The starting design was a 67-residue minibinder that laid its fourth strand alongside a strand of its target, a bacterial aldo/keto reductase. Nothing was measured in the lab: all structures and effects on binding here are computed predictions.

Target sequence: MIKAIGVSNFSPAQLADLMTFNSIAPMVNQVETHPFCQQWQAADFMQQHQITIEAWAPFAEGKNDIFTQPLVVSLAQRYHKSVAQIILRWLLQRNVVVIPKSVNPQRIAENFSVFDFSLTDQDMATIATLDLGKPLIANHADPERIKFIGTRHFAT

Starting binder: PRRARAYLTDEDGREVPYDATAEPLKSRSGDPLYLVEVRDDDGRTLMYIVINPGLPSPPDFRFELLD

Computed backbone of the complex, before any changes:
Amino acid sequence: MIKAIGVSNFSPAQLADLMTFNSIAPMVNQVETHPFCQQWQAADFMQQHQITIEAWAPFAEGKNDIFTQPLVVSLAQRYHKSVAQIILRWLLQRNVVVIPKSVNPQRIAENFSVFDFSLTDQDMATIATLDLGKPLIANHADPERIKFIGTRHFAT
Amino acid sequence: PRRARAYLTDEDGREVPYDATAEPLKSRSGDPLYLVEVRDDDGRTLMYIVINPGLPSPPDFRFELLD
Repeated sequence: MIKAIGVSNFSPAQLADLMTFNSIAPMVNQVETHPFCQQWQAADFMQQHQITIEAWAPFAEGKNDIFTQPLVVSLAQRYHKSVAQIILRWLLQRNVVVIPKSVNPQRIAENFSVFDFSLTDQDMATIATLDLGKPLIANHADPERIKFIGTRHFAT
Repeated sequence: PRRARAYLTDEDGREVPYDATAEPLKSRSGDPLYLVEVRDDDGRTLMYIVINPGLPSPPDFRFELLD
């Protein structure tokens, strides 16, 4: 039986080192993933090695005006969804795992209403233009700003 | 493996302690790496996580060595 092993904030080079030098095959890597840090190259690497990408801070902790960002707001209006639902659907279509916080029942219901619509390829390309290609939250020396939510994952 | 304590942050922001062990791993870069096994109250493995202390902390997780 293969034990599920997780890692967090590992780069592709660090994943390769772990797999090669220690013979450890991580099942999941939790990385900062949101519209301003989209992880396309890292996600391609993880897919090639059957490592699940799991987003932390999928809403960028509200930074960079994510909830009023014109392109995302326009999509939200067109689909009659919230900005949060657009972002979660975008992650879902990329096979990026996300576990929303469950402390707000209205937010839970909002987050689970992402299976009744789909973003088109053009919509996905529109969101891709927001990528800054660098983290906004990781690399801070303040660990209080980063929360790990992966323990609610239920693999069956 | 070395004895450890893992702390997972719950929905209310409280750190919940778990028994754990930490096995040092080798890295090509010389980075310190630990394979941390976190166990529930029944002694069953809740999770395995590999930690590089030189990277940003995983969200809602920390561990400490007890020996």

At the centre of the interface, binder Tyr48 and Val50 made backbone hydrogen bonds with target Gly6. One binder loop, carrying Leu25, Lys26 and Arg28, lay along the target helix bearing Asp17, Phe21 and Asn22. Another, running through binder Asn52 to Pro59, covered target Ser8, Asn9 and Phe10 and reached target Trp56. This design was the first lead, and each trial was built on the current lead and compared with it.

Trial 1 made the replacements Leu8Thr/Asp60Trp, in the binder's first strand and a loop respectively. Neither original residue had steady contact with the target. The variant's predicted affinity sank below that of the current lead, and it could not be placed on the target with confidence. Losing a leucine may have disturbed the fold, or the bulky tryptophan may have crowded the interface, but the two effects could not be separated.

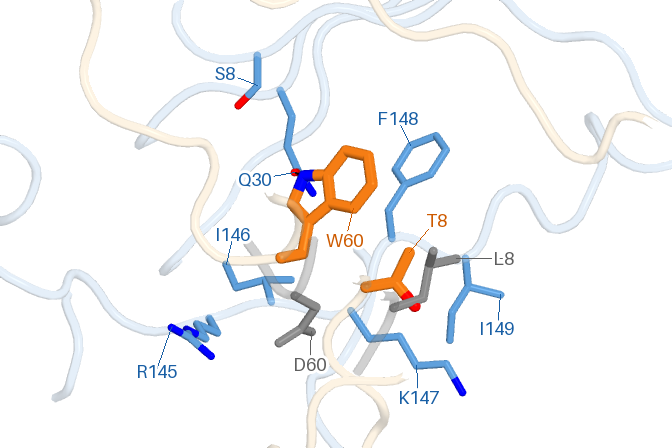
Leu8Thr/Asp60Trp, with old side chains in gray, new ones in orange, and target residues including Ser8, Gln30 and Phe148 in blue. Each close-up shows one of several predicted models, with close polar atoms joined by dashes; the text goes by what most predictions agree on, which may be fewer bonds.

Trial 2 tried Arg28Ala/Tyr48Arg. Binder Arg28 had a backbone hydrogen bond to target Asp17, while Tyr48 rested against target Lys3 and Ile5. The variant was predicted to bind far more strongly and became the current lead. Ala28 kept the hydrogen bond and added contact with target Phe21, and Arg48 kept target Ile5 and the strand pairing. The binder also shifted, bringing its Leu35 against Ile5. A small side chain may fit better beside the helix, and a flexible one beside the strand, though either could have supplied the gain.

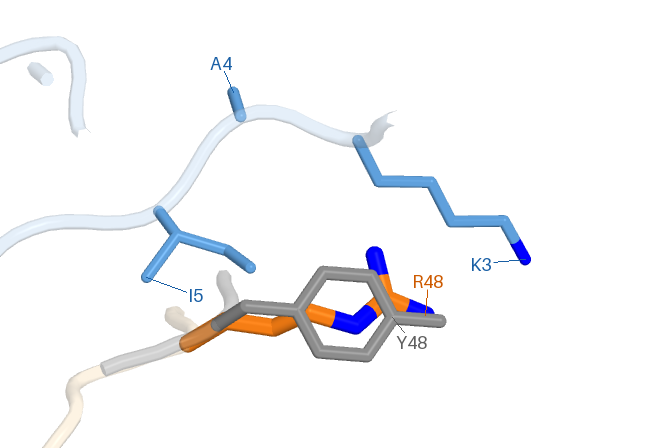
Tyr48Arg beside target Lys3, Ala4 and Ile5.

Trial 3 introduced Leu46Val at a fourth-strand position with no lasting target contact. With this replacement, binding was expected to persist about unchanged, so the lead stayed. Valine did not engage the target either, although the binder moved and its Arg48 gained a hydrogen bond to the backbone of target Lys3. Binder Val50 lost a contact it had with target Phe10, apparently at little cost.

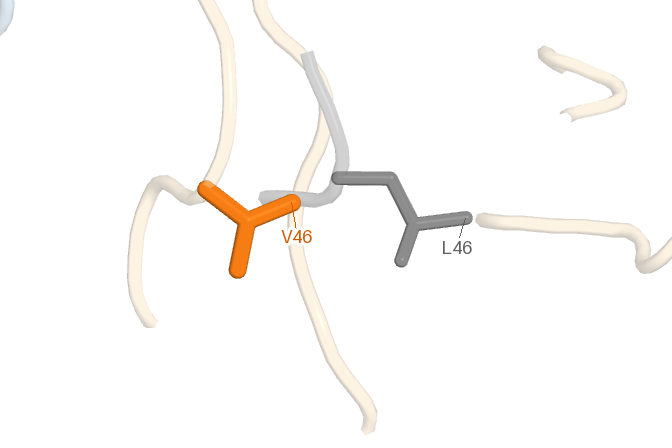
Leu46Val, with no target residue near enough to be drawn.

Trial 4 combined Glu37Arg/Arg48Thr. Binder Glu37, in the third strand, had no steady partner on the target, while Arg48 touched target Ile5 and paired with Gly6. Predicted affinity stayed about level, and the pair was not kept. Arg37 found no partner, and Thr48 preserved both of the arginine's interactions. Threonine suits strands well, and the result suggested that position 48 did not require a positive charge.

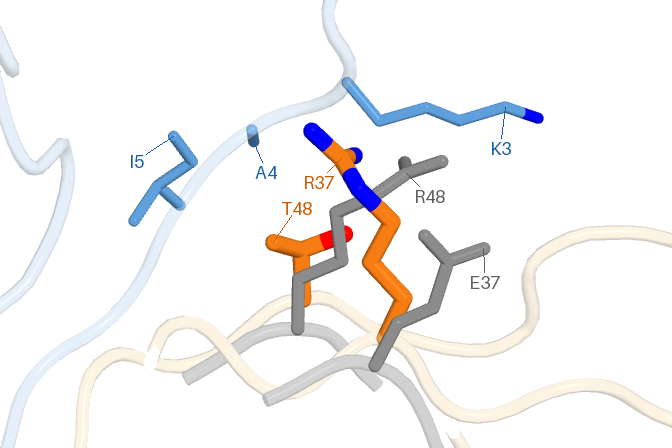
Glu37Arg/Arg48Thr with target Lys3, Ala4 and Ile5.

Trial 5 made the loop replacement Ser27Tyr, where the serine only grazed target Asp17 and Phe21. Modelled binding was far weaker than for the current lead. The tyrosine merely brushed Asp17, and as the binder shifted, its Val50 left target Phe10 and its Pro56 no longer rested on target Asn9. A large ring probably could not fit beside the helix without displacing the binder.

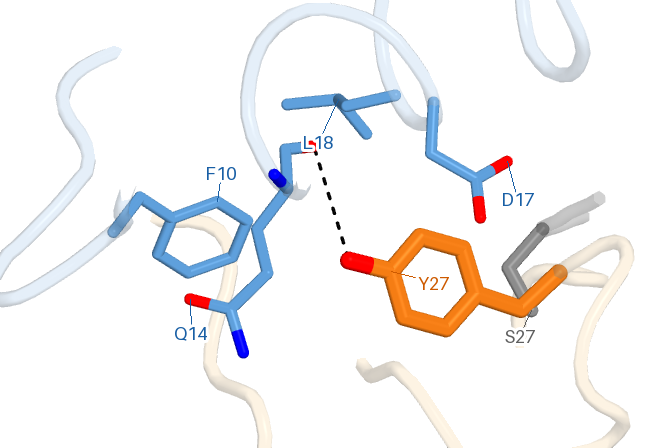
Ser27Tyr near target Phe10, Gln14, Asp17 and Leu18.

Trial 6 tested Ser57Thr in the other contact loop, where the serine lightly touched target Ser8 and Asn9. With threonine there, the hold on the target was expected to weaken greatly. Thr57 made no steady contact, and binder Ile49, Pro56 and Pro59 lost their packing against target Gly6, Asn9 and Trp56 respectively. A new contact between binder Met47 and target Phe148 did not compensate. Threonine branches close to the backbone, which may have reshaped a loop constrained by the neighbouring prolines.

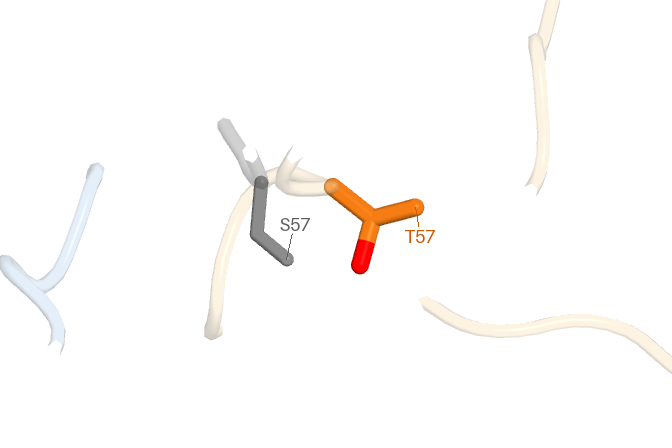
Ser57Thr, with no target residue within drawing distance.

Trial 7 introduced Asn52Thr at a loop residue that lay against target Phe10. Predicted affinity fell far below that of the current lead. Thr52 no longer held the ring, and packing was also lost between binder Lys26 and target Phe21 and between binder Pro56 and target Asn9. Asparagine's flat amide can lie against an aromatic ring, and the shorter, branched threonine probably could not reproduce that fit.

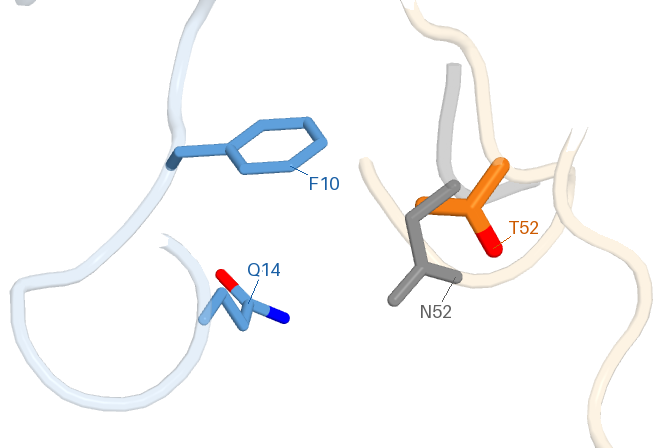
Asn52Thr beside target Phe10 and Gln14.

Trial 8 paired Ile49Pro/Pro56Tyr. Binder Ile49 sat over target Gly6, while Pro56 touched target Asn9 and Ala138 and made a backbone hydrogen bond to Asn9. The variant was predicted to bind far less strongly, and no reliable arrangement of the complex emerged. Proline lacks a backbone NH and tends to disrupt strands, while tyrosine would make the loop bulkier and less rigid. Either could have been responsible.

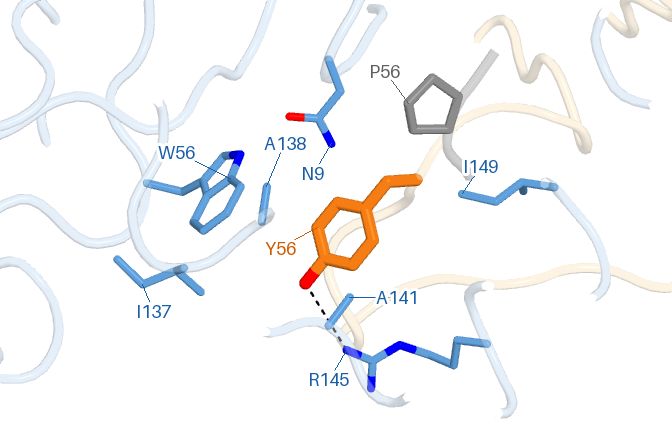
Pro56Tyr among target residues including Asn9, Trp56, Ala138 and Arg145.

Trial 9 tried Ser27His/Leu55Ser, one replacement in each contact loop. Binder Ser27 skimmed the target helix, and Leu55 nestled against target Phe10 and Gln14. With both applied, binding was expected to weaken sharply, and the binder's position became uncertain. Histidine may have crowded the helix, as tyrosine seemed to, and a small polar serine would cover Phe10 poorly.

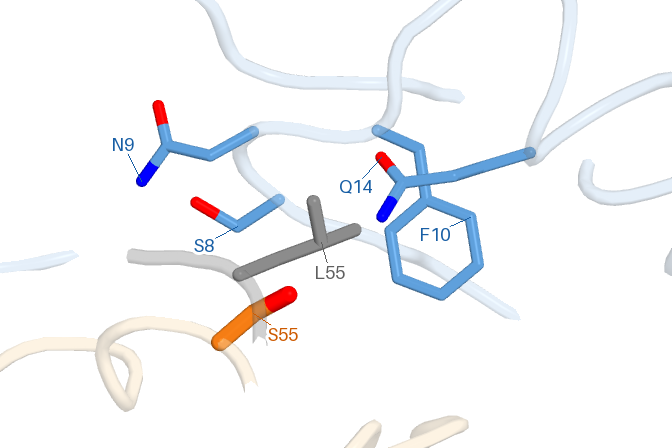
Leu55Ser with target Ser8, Asn9, Phe10 and Gln14.

Trial 10 made Lys26Gln/Val50Ala. Binder Lys26 lay against target Phe21 with a backbone hydrogen bond to Asn22, and Val50 sat in a hydrophobic patch of target Val7, Phe10 and Leu18. Computed affinity dropped far below the current lead's. Both backbone bonds survived, but Gln26 lost Phe21, and Ala50 reached only Leu18 in the patch. Reduced nonpolar packing at one or both sites probably outweighed a new hydrogen bond from binder Ser27 to target Asp17.

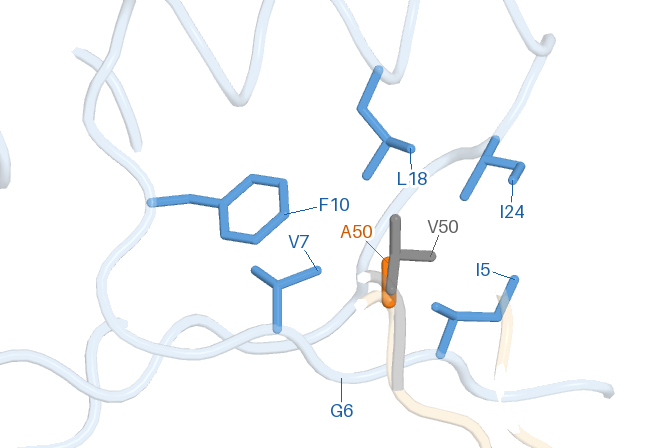
Val50Ala with target residues including Gly6, Val7, Phe10 and Leu18.

Trial 11 tested Pro58Ser, at a loop proline that leaned on target Ser8. The variant was modelled as binding much less strongly. Ser58 formed a hydrogen bond to target Gln30, but the Ser8 contact disappeared and the binder shifted. The proline ring probably provided a stiffness and close fit that the added hydrogen bond could not replace.

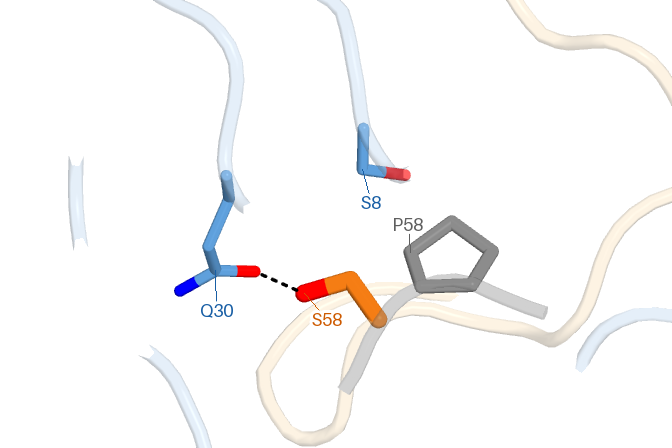
Pro58Ser beside target Ser8 and Gln30.

Trial 12 introduced Leu25Trp, where the loop leucine touched target Asn22 and Ile24. With tryptophan in place, binding was expected to weaken. Trp25 kept Ile24 and traded Asn22 for target Leu18, while binder Lys26 came off target Phe21 and binder Val50 off target Phe10. The larger ring seems to have reached hydrophobic surface at the expense of its neighbours' fit.

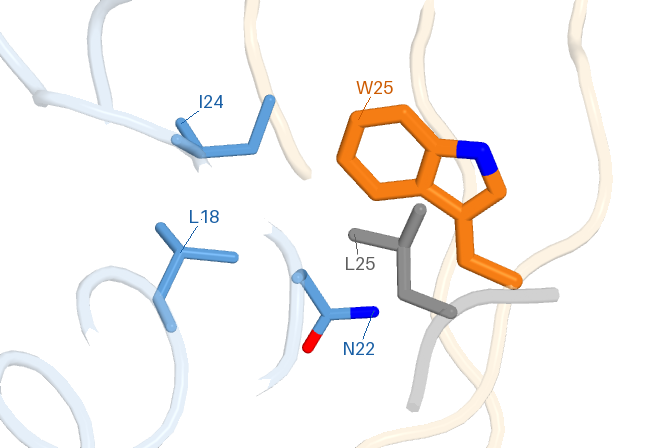
Leu25Trp with target Leu18, Asn22 and Ile24.

Trial 13 made Ile49Arg in the pairing strand, where isoleucine touched only target Gly6. Predicted affinity rose, and this variant became the current lead. Arg49 still covered Gly6 and added hydrogen bonds to target Ser8 and Gln30. Binder Asp60 exchanged a salt bridge it had with target Lys101 for a hydrogen bond to Gln30, and binder Val50 lost target Phe10. Arginine probably suited the site because its nonpolar stem preserved the packing while its tip reached polar groups.

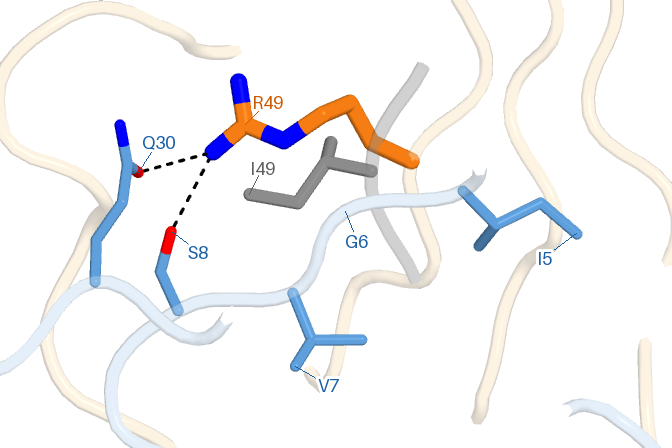
Ile49Arg with target residues including Gly6, Ser8 and Gln30.

Trial 14 changed adjacent loop residues with Leu55Pro/Pro56Ala. The leucine had covered target Phe10 and Gln14, and the proline target Asn9 and Ala138. The variant was predicted to bind far more weakly than the current lead. Pro55 only brushed target Asn139, Ala56 made glancing contact with target Asn9, His140 and Arg145, and binder Asp60 lost its bond to target Gln30. Moving the proline and removing the leucine likely changed both the loop's shape and its hydrophobic anchoring.

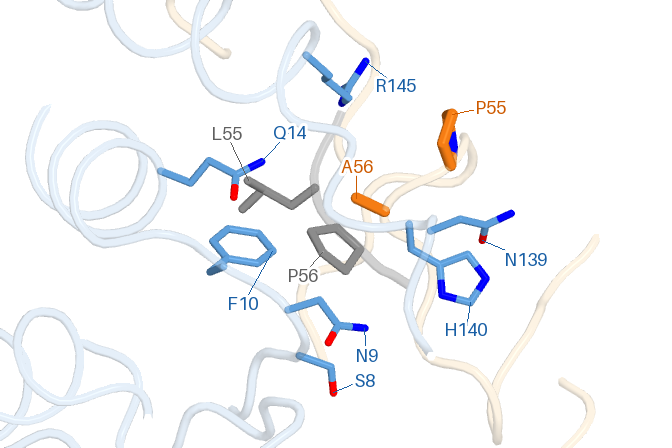
Leu55Pro/Pro56Ala with target residues including Asn9, Phe10, Gln14 and Asn139.

Trial 15 combined Arg49Glu/Leu55Ile. Binder Arg49 was hydrogen-bonded to target Ser8 and Gln30, and Leu55 touched target Phe10 and Gln14. With this pair, the hold on the target was expected to weaken. Glu49 lay against target Gly6 and Val7 and formed a salt bridge with Lys101, but gave up the arginine's hydrogen bonds. Ile55 kept Phe10 and traded Gln14 for Asn9, while binder Pro56 and Pro59 left target Ala138 and Trp56. The salt bridge apparently could not offset these losses, whichever replacement mattered more.

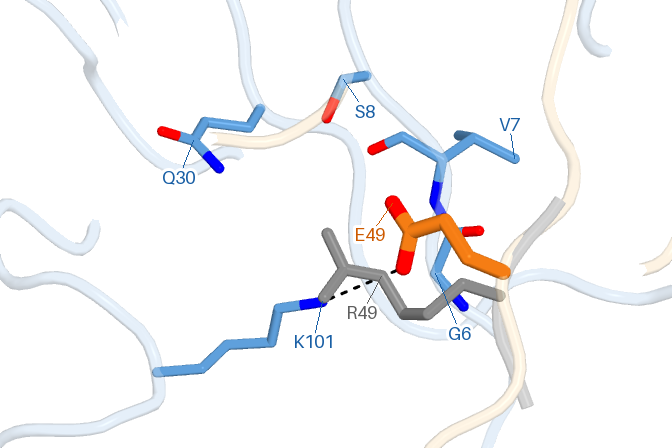
Arg49Glu with target residues including Ser8, Gln30 and Lys101.

Trial 16 tested Arg48Phe, where the arginine touched target Ile5 and paired with Gly6. Predicted affinity sank far below that of the current lead. Phe48 kept those interactions and added target Lys3, just as the original tyrosine had touched it, while the binder shifted and its Pro59 lost contact with target Gln30. The contacts alone did not explain so large a drop. Since arginine and threonine both appeared in better-faring designs than tyrosine did, an aromatic ring here may seat the binder less favorably.

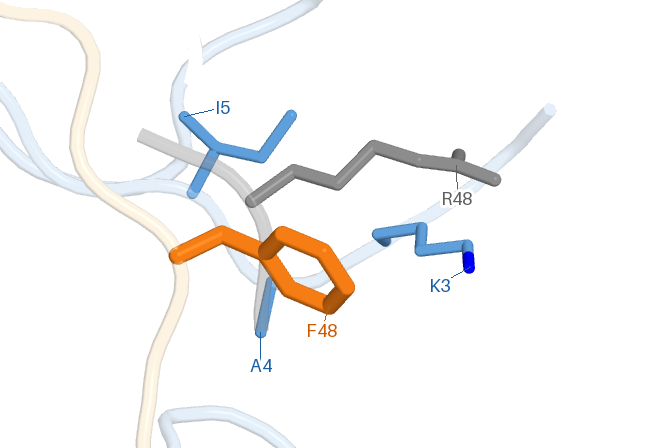
Arg48Phe beside target Lys3, Ala4 and Ile5.

The best design overall came from trial 13 and carried Arg28Ala/Tyr48Arg/Ile49Arg. It was predicted to bind far more strongly than the starting design, with a confidently modelled interface.

Final binder: PRRARAYLTDEDGREVPYDATAEPLKSASGDPLYLVEVRDDDGRTLMRRVINPGLPSPPDFRFELLD

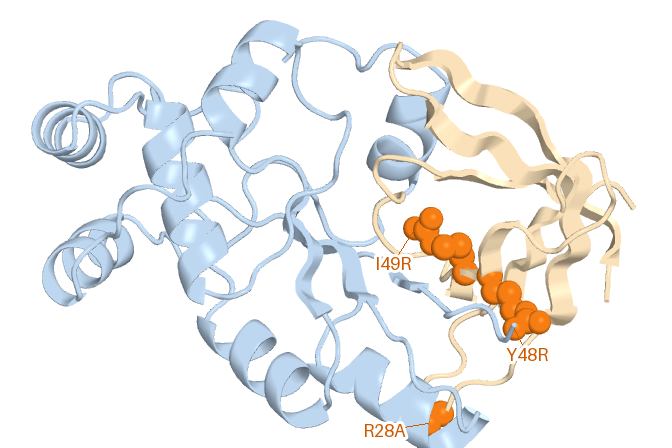
The final complex, with the target in pale blue, the binder in pale orange and the side chains that differ from the start as orange spheres.

For this target, the predictions favor a binder strand that pairs with target Gly6 through the backbone of positions 48 and 50. Position 48 does best without an aromatic ring, as arginine or probably threonine. Position 49 favors arginine, which reaches target Ser8 and Gln30, and position 50 appears to suit a hydrophobic residue such as valine against target Leu18. Along the target helix, the favored binder loop has Leu25, Lys26 against target Phe21, and small residues at 27 and 28, although positions 26, 28 and 50 were never changed alone.

In the other loop, the predictions favor keeping binder Asn52 and Leu55 against target Phe10, and preserving Pro56, Ser57, Pro58 and Pro59 over target Asn9, Ser8 and Trp56. They argue against bulky rings at binder positions 25, 27 and 48, threonine at 52 or 57, and probably proline in the pairing strand. They also caution against gaining a polar contact at the cost of existing packing: the hydrogen bonds at position 49 came from a side chain that kept its old contact as well.